Scientist: The target is a DUF2845 domain-containing protein from Alteromonadaceae: MRFFGFLLFFISISALATDTTRVRNVKCKGGWVTEGTSKLEVISYCGQPKFSDITSGANMVKNEDLLFVIKRKDYIISFSGGKVTHIGMIK

The starting nanobody, numbered sequentially along its chain, is: QVQLVESGGGLVQAGGSLRLSCAASGSISDDDNYGWYRQAPGKQRELVAAIDSEEDPFYADSVKGRFTLSRDNAKNTVYLQMNSLKPEDTAVYYCNVNSYESYWGQGTQVTVSS

Modelled complex:
Amino acid sequence: MRFFGFLLFFISISALATDTTRVRNVKCKGGWVTEGTSKLEVISYCGQPKFSDITSGANMVKNEDLLFVIKRKDYIISFSGGKVTHIGMIK
Amino acid sequence: QVQLVESGGGLVQAGGSLRLSCAASGSISDDDNYGWYRQAPGKQRELVAAIDSEEDPFYADSVKGRFTLSRDNAKNTVYLQMNSLKPEDTAVYYCNVNSYESYWGQGTQVTVSS
Repeated sequence: MRFFGFLLFFISISALATDTTRVRNVKCKGGWVTEGTSKLEVISYCGQPKFSDITSGANMVKNEDLLFVIKRKDYIISFSGGKVTHIGMIK
Repeated sequence: QVQLVESGGGLVQAGGSLRLSCAASGSISDDDNYGWYRQAPGKQRELVAAIDSEEDPFYADSVKGRFTLSRDNAKNTVYLQMNSLKPEDTAVYYCNVNSYESYWGQGTQVTVSS
């Protein structure tokens, strides 16, 4: 079988934008998460994320997207400098 | 689809009370969270109170002790009891529910005169 071992990946993986609805709050077992909630509080309230992705960091400000499962729904919670900036409910 | 109808707004003197209602219709899950938001002229819409399916409420610091949120599952309705109203509470109040989509009512005006 021939391999394609010199594949030039010109694909910008800038965002397979997950289809989400922005919400301003979500209730985890341990408490409410809103914009401005610290990452530590989010982990304390919601448990460990199912998946994490660091989206930036070049300017000494870490941006992260964490995937949480809450009451059998998936949420992407976005952080900048360790604080929630966006909550997306996955459809 | 979900439709939300707010009612109970009006003009009231400082120190007075109002009770807002939000009646929801359509495809609603017991797991859905209801919220009340408000927007004053020139300001961003802010969360005032929210309640989950287990009736665990959230209140913004500016309204704690003065506002009480409750829900009546038989009527698919949430109520915001607003006591000790202040001029700073003047805003359009919006009901929100998050289901498959985020749904909003048309808003109800609350005006608190000094």

All structures and binding outcomes here are computed predictions, with nothing measured in an assay.

Give me a verdict on the nanobody substitutions D52V and D56I together: tighter, looser or the same predicted binding?

Colleague: Looser. In the starting design, our baseline, both CDR2 aspartates form salt bridges with target K27, and D52 also packs against K27 and target W32. Valine and isoleucine cannot pair with a positive charge, which may be why the mutant has no reliable pose.

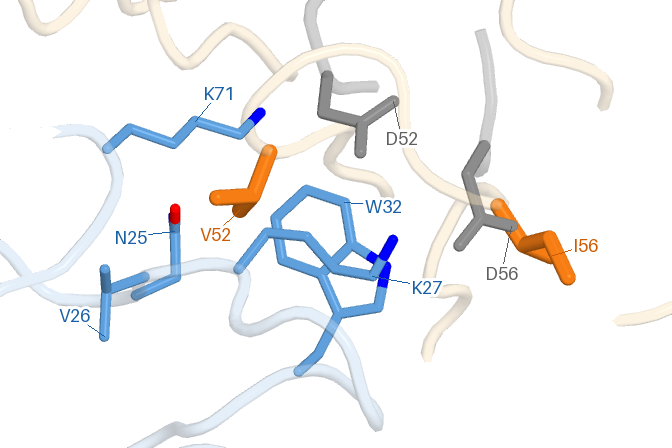
D52V and D56I overlaid on the baseline pose near target K27 and W32, with old side chains gray, new ones orange and target residues blue. Only one of the repeated predictions is pictured each time, with dashes for its possible hydrogen bonds; the text goes by what most predictions agree on, which may be fewer bonds.

Scientist: Is the predicted effect of N98R on affinity positive, negative or null?

Colleague: Negative. N98, in CDR3, rests against target V23, and with arginine the complex becomes uncertain. A long, positive side chain probably fits poorly there, on a target face already rich in lysine and arginine.

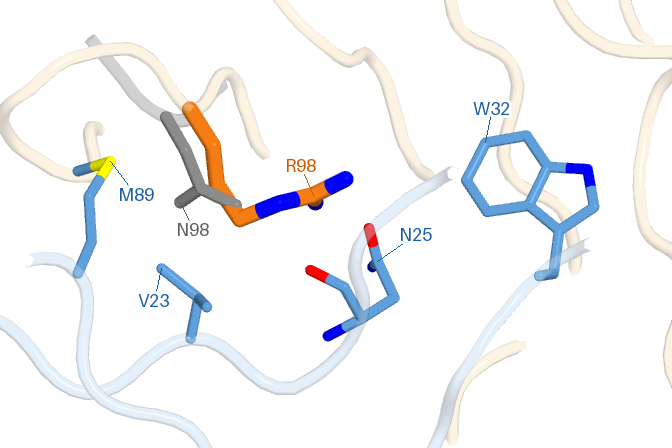
N98R overlaid on the baseline pose, with target V23, N25 and M89.

Scientist: Which way does predicted affinity move with D52A and P57S?

Colleague: Downward. Alanine removes D52's charge and much of the side chain that meets target K27 and W32, while P57, also in CDR2, only grazes W32. No dependable pose emerges. I suspect the lost aspartate, but the two effects can't be separated.

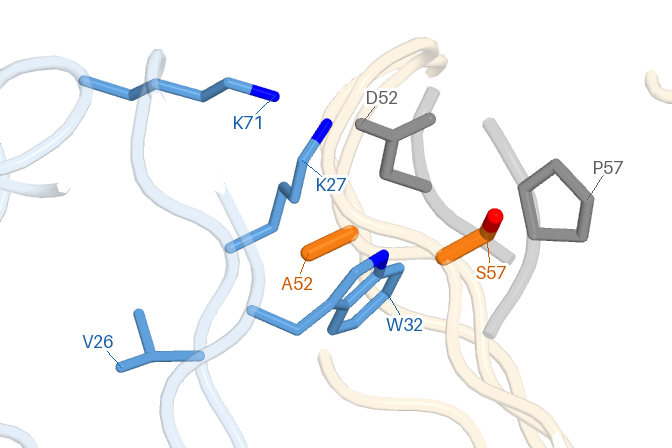
D52A and P57S overlaid on the baseline pose, with target K27 and W32.

Scientist: Is binding expected to be tighter or looser after N33F?

Colleague: Looser. N33, in CDR1, lies against target W32. Phenylalanine might seem a natural partner for tryptophan, yet the mutant cannot be placed with confidence. The spot may need something smaller and polar.

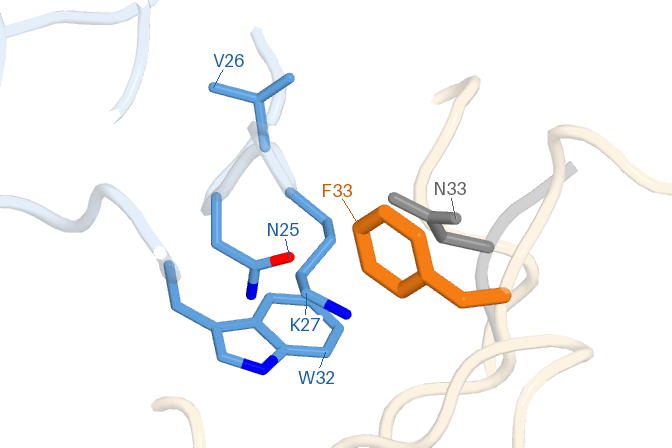
N33F, with target N25, K27 and W32.

Scientist: Would P57A with F58W be predicted to bind any differently from the baseline?

Colleague: Yes, more strongly, so this mutant becomes the baseline. In CDR2, F58 packs on target W32 alone, whereas the larger tryptophan also reaches target T34. A57 brushes W32 much as proline does. The binder's N33 gains a hydrogen bond to target N25, and N98 gains one to that residue's backbone, while framework Y37 loses its bond to N25. The broader ring is a plausible cause, though it isn't tested alone here.

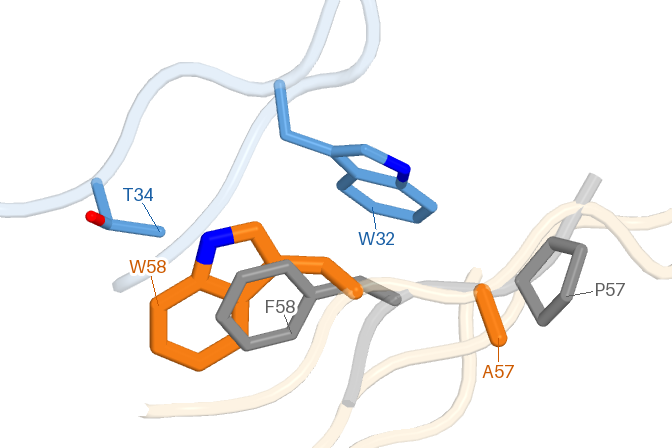
F58W and P57A, with target W32 and T34.

Scientist: Could you check whether N98Q with S102Q gives the target a stronger predicted partner?

Colleague: Yes, a stronger one, and both substitutions carry forward. Q98 keeps the packing on target V23 and the hydrogen bond to the N25 backbone. Further along CDR3, S102 has no lasting contact, but the longer glutamine hydrogen-bonds to the backbone of target R22. The binder's D32 also picks up a salt bridge with target K73. Extra reach with a neutral amide may suit this exposed backbone, though either substitution could be responsible.

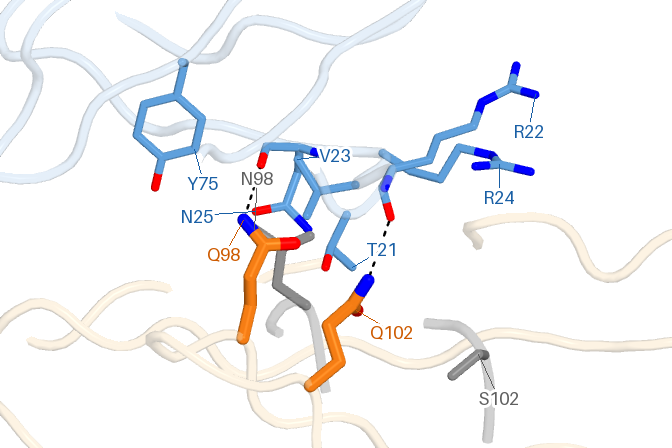
N98Q and S102Q, with target R22, V23, R24 and N25.

Scientist: What is the predicted verdict on D32I with S99Y?

Colleague: Much looser. Isoleucine cannot keep the salt bridge from CDR1's D32 to target K73, and tyrosine puts a large ring where CDR3's S99 just skims target K73 and M89. The pose is no longer trustworthy. Lost charge, crowding or both could account for that.

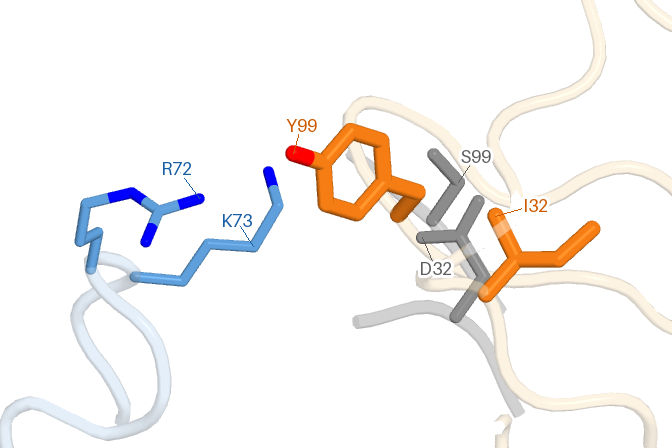
S99Y and D32I, with target R72 and K73.

Scientist: Is Q98I positive, negative or null for predicted affinity?

Colleague: Strongly negative, with no clear binding arrangement. Q98 both packs on target V23 and hydrogen-bonds to the N25 backbone. Isoleucine could in principle pack, but its branched side chain cannot make that bond. Given the arginine result too, the position seems to prefer a neutral amide.

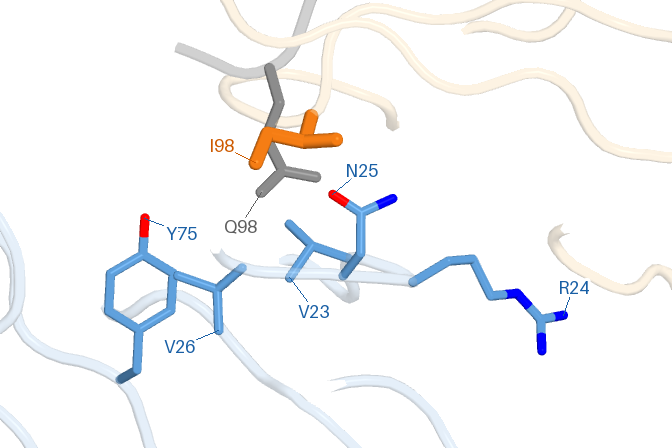
Q98I, with target V23, R24 and N25.

Scientist: Where does W58S take the predicted affinity?

Colleague: Far downward. W58 covers target W32 and T34, and serine is too small to replace that surface. This substitution alone leaves the pose unresolved, suggesting that the ring is a main support of the interface.

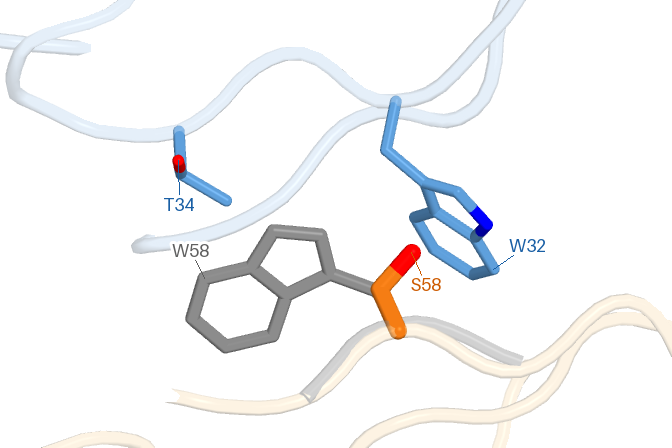
W58S overlaid on the baseline pose, with target W32 and T34.

Scientist: Tighter or looser modelled binding after W58Y and Q102E?

Colleague: Looser. Tyrosine still packs on target W32 but misses T34. Glutamate trades Q102's bond to the target R22 backbone for a salt bridge with R24.

Elsewhere, the binder's Y37 regains its hydrogen bond to target N25, framework L47 shifts from target R24 to T34, and D52 gains a salt bridge with target K71 as the binder's D31 loses contact with it. New salt bridges evidently don't guarantee a better prediction, though neither substitution can be blamed alone.

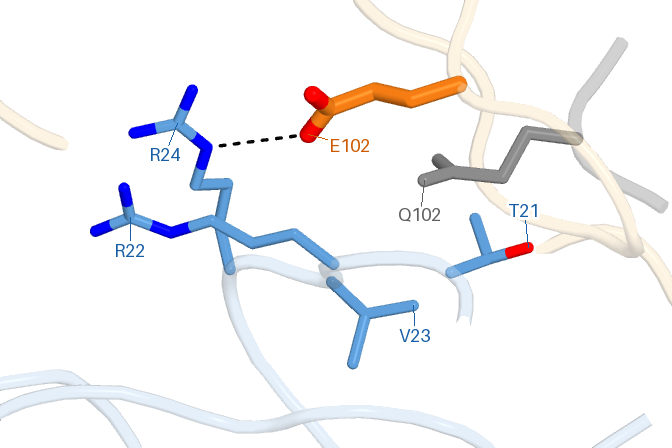
Q102E, with target R22, V23 and R24.

Scientist: Would D56N be expected to bind any differently from the baseline?

Colleague: Yes, far more weakly, and without a credible pose. Asparagine is nearly the same size and shape as aspartate, but it is neutral and cannot form the salt bridge with target K27. That makes a good case that the charge itself matters at 56.

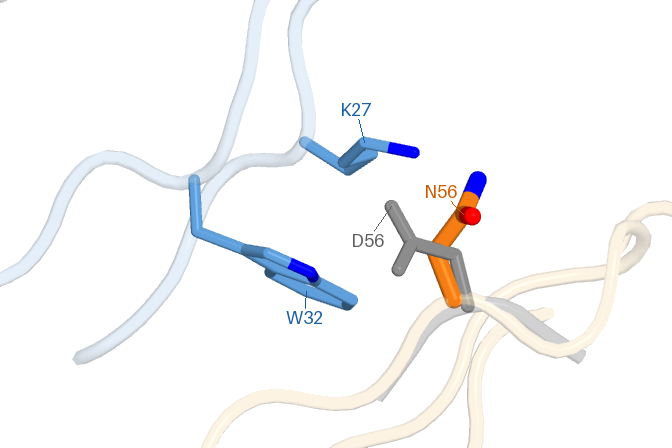
D56N overlaid on the baseline pose, with target K27 and W32.

Scientist: Do A50P and Y100S make a stronger predicted partner for the target?

Colleague: Yes, and they join the baseline. In CDR2, A50 touches target W32, while proline packs on both W32 and N25. In CDR3, Y100 leans on target K73, whereas serine only grazes K73 and M89. The binder's Q102 adds packing on target V23, but D32 loses its salt bridge to K73 and N33 its hydrogen bond to N25.

Proline may fill a small space well, though the credit can't be divided. Close contact with K73 appears dispensable in this design.

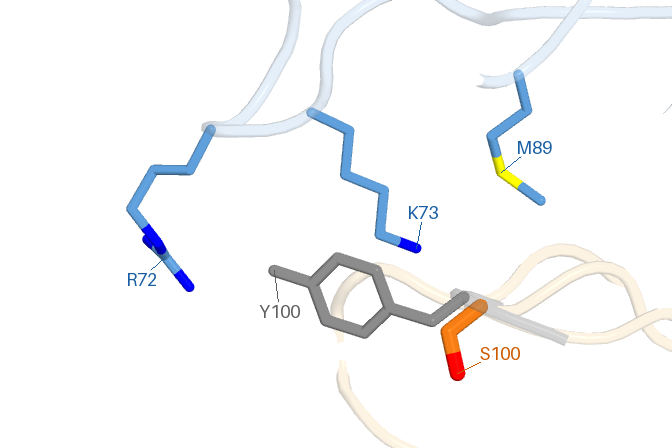
Y100S, with target R72, K73 and M89.

Scientist: And the predicted verdict on D52I with W58Q?

Colleague: Much looser. Isoleucine cannot supply D52's salt bridge to target K27, and glutamine lacks the broad ring that W58 lays on target W32 and T34. No convincing complex forms, perhaps because two neighboring supports go at once.

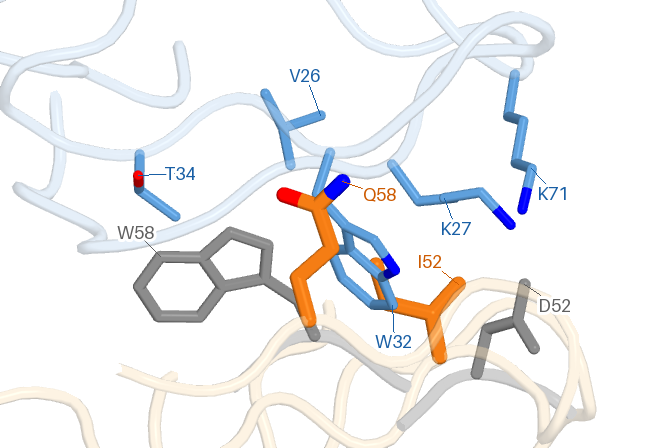
D52I and W58Q overlaid on the baseline pose, with target K27, W32 and T34.

Scientist: What sign does the predicted effect of N33D with D52S take?

Colleague: Negative, by a wide margin, and the pose is uncertain. Both original residues pack on target W32, and D52 also pairs with K27. The mutant in effect moves a negative charge from 52 to 33. Keeping the net charge isn't enough, so its placement probably matters.

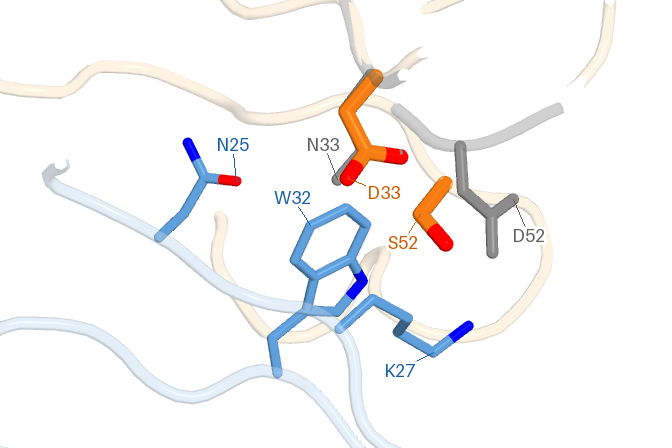
N33D and D52S overlaid on the baseline pose, with target N25, K27 and W32.

Scientist: Which direction does expected affinity go with P50W and D52Y?

Colleague: Steeply downward. P50 sits against target N25 and W32, and D52 against K27 and W32. Two large rings may overfill that space, and the salt bridge from 52 becomes impossible. The mutant finds no well-defined position on the target.

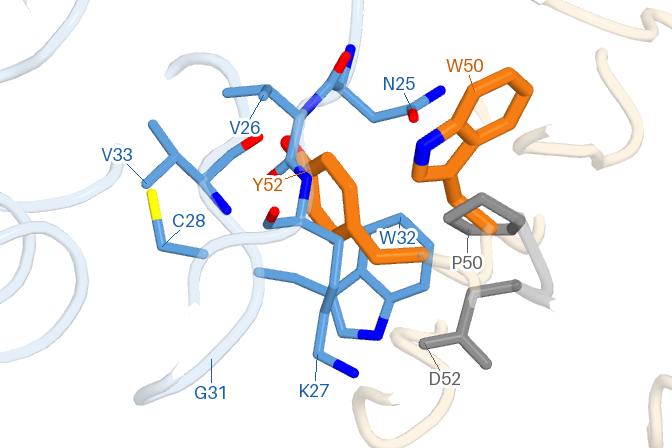
D52Y and P50W overlaid on the baseline pose, with target N25, K27 and W32.

Scientist: Is predicted binding tighter or looser after P50Y and S100R?

Colleague: Much looser, with no reliable placement. Tyrosine may be too bulky for proline's spot against target N25 and W32. Arginine, replacing a serine in slight contact with target K73 and M89, could also be repelled by that lysine. The pair doesn't tell us which matters more.

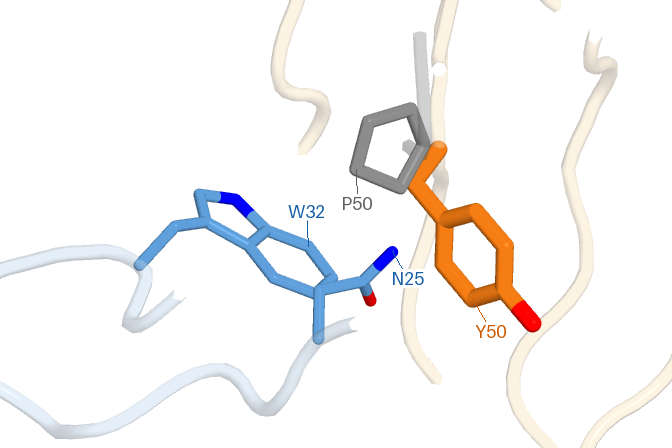
P50Y, with target N25 and W32.

Scientist: Would D56S with W58Y change the predicted binding from the baseline's?

Colleague: Yes, it is far weaker, and the pose is in doubt. Serine gives up the charge facing target K27, and tyrosine offers less surface than the tryptophan spanning target W32 and T34. The earlier mutant containing Y58 keeps a pose while D56N doesn't, so I lean toward the lost charge as the larger cause.

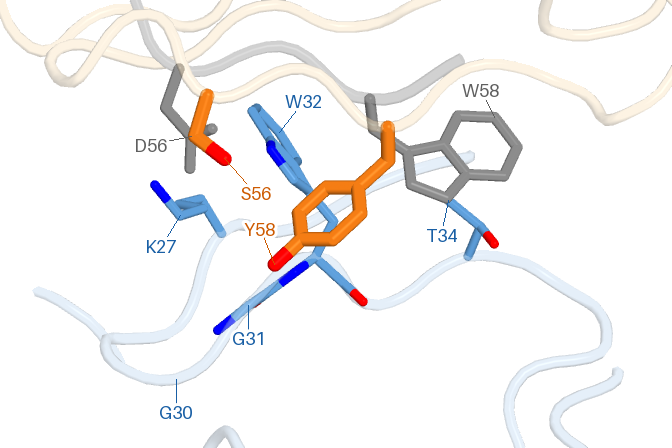
W58Y and D56S overlaid on the baseline pose, with target K27, W32 and T34.

Scientist: Could you check whether Y34M gives the target a stronger predicted partner?

Colleague: It does, and it becomes the baseline. Neither tyrosine nor methionine at this CDR1 position makes steady contact with the target, so direct contacts don't explain the gain. The binder's neighboring N33 does recover its hydrogen bond to target N25, which hints at an indirect effect on how the loop sits.

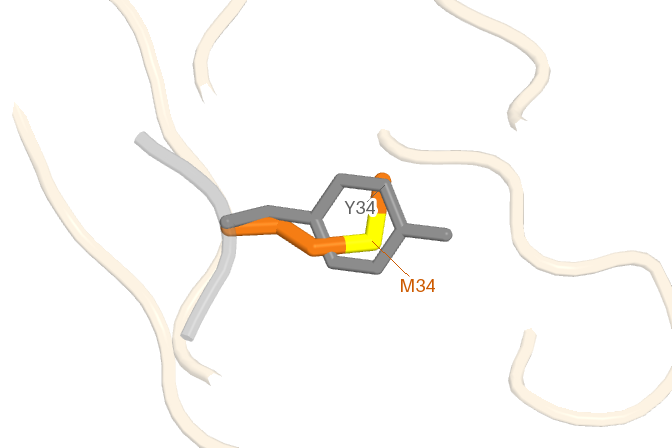
Y34M, with no target residue close enough to be drawn.

Scientist: Tighter, looser or the same predicted binding for D30S with A57P?

Colleague: About the same, so the baseline stays. Position 30, in CDR1, has no stable target contact with either residue, and 57 only brushes target W32 either way. The binder's D52 adds packing on target K27, and the backbone of D56 gains a hydrogen bond to W32, without a clear benefit. Both substituted positions seem to tolerate these changes.

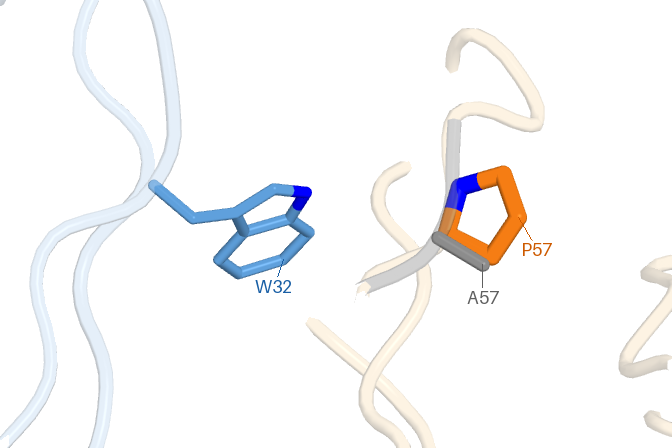
A57P, with target W32.

Scientist: Which design is best overall?

Colleague: The one carrying Y34M, A50P, P57A, F58W, N98Q, Y100S and S102Q. It is predicted to bind far better than the starting nanobody, although confidence in its modelled interface is only moderate.

Its sequence is: QVQLVESGGGLVQAGGSLRLSCAASGSISDDDNMGWYRQAPGKQRELVAPIDSEEDAWYADSVKGRFTLSRDNAKNTVYLQMNSLKPEDTAVYYCNVQSSEQYWGQGTQVTVSS

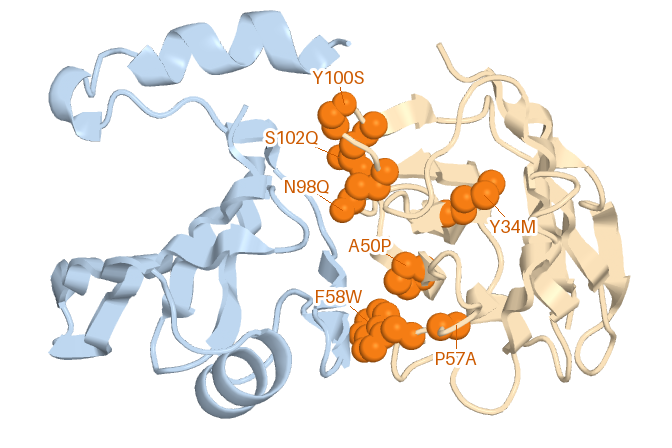
The whole final complex, with the target pale blue, the binder pale orange and side chains that differ from the start as orange spheres.

Scientist: So what does this target want from a binder?

Colleague: The predictions favor negative charge facing target K27, supplied by the binder's D52 and D56. The evidence is cleanest for D56. Every mutant lacking D52 also fares worse, but each carries a second substitution.

Around target W32, they favor a large aromatic at binder position 58, with tryptophan also reaching T34, and compact residues at 33 and 50, here asparagine and proline, which also meet target N25.

Along target R22 to N25, they favor neutral amides that can pack and hydrogen-bond to backbone, as the binder's Q98 and Q102 do. Framework Y37 and L47 rest on target R24, and D31 on target K71, though none of these three is varied. Methionine at binder position 34 seems to help indirectly.

The predictions argue against neutralizing the two CDR2 aspartates, shrinking 58, or putting arginine or isoleucine at 98. They also disfavor phenylalanine at 33 and, judging only from paired substitutions, bulky rings at 50.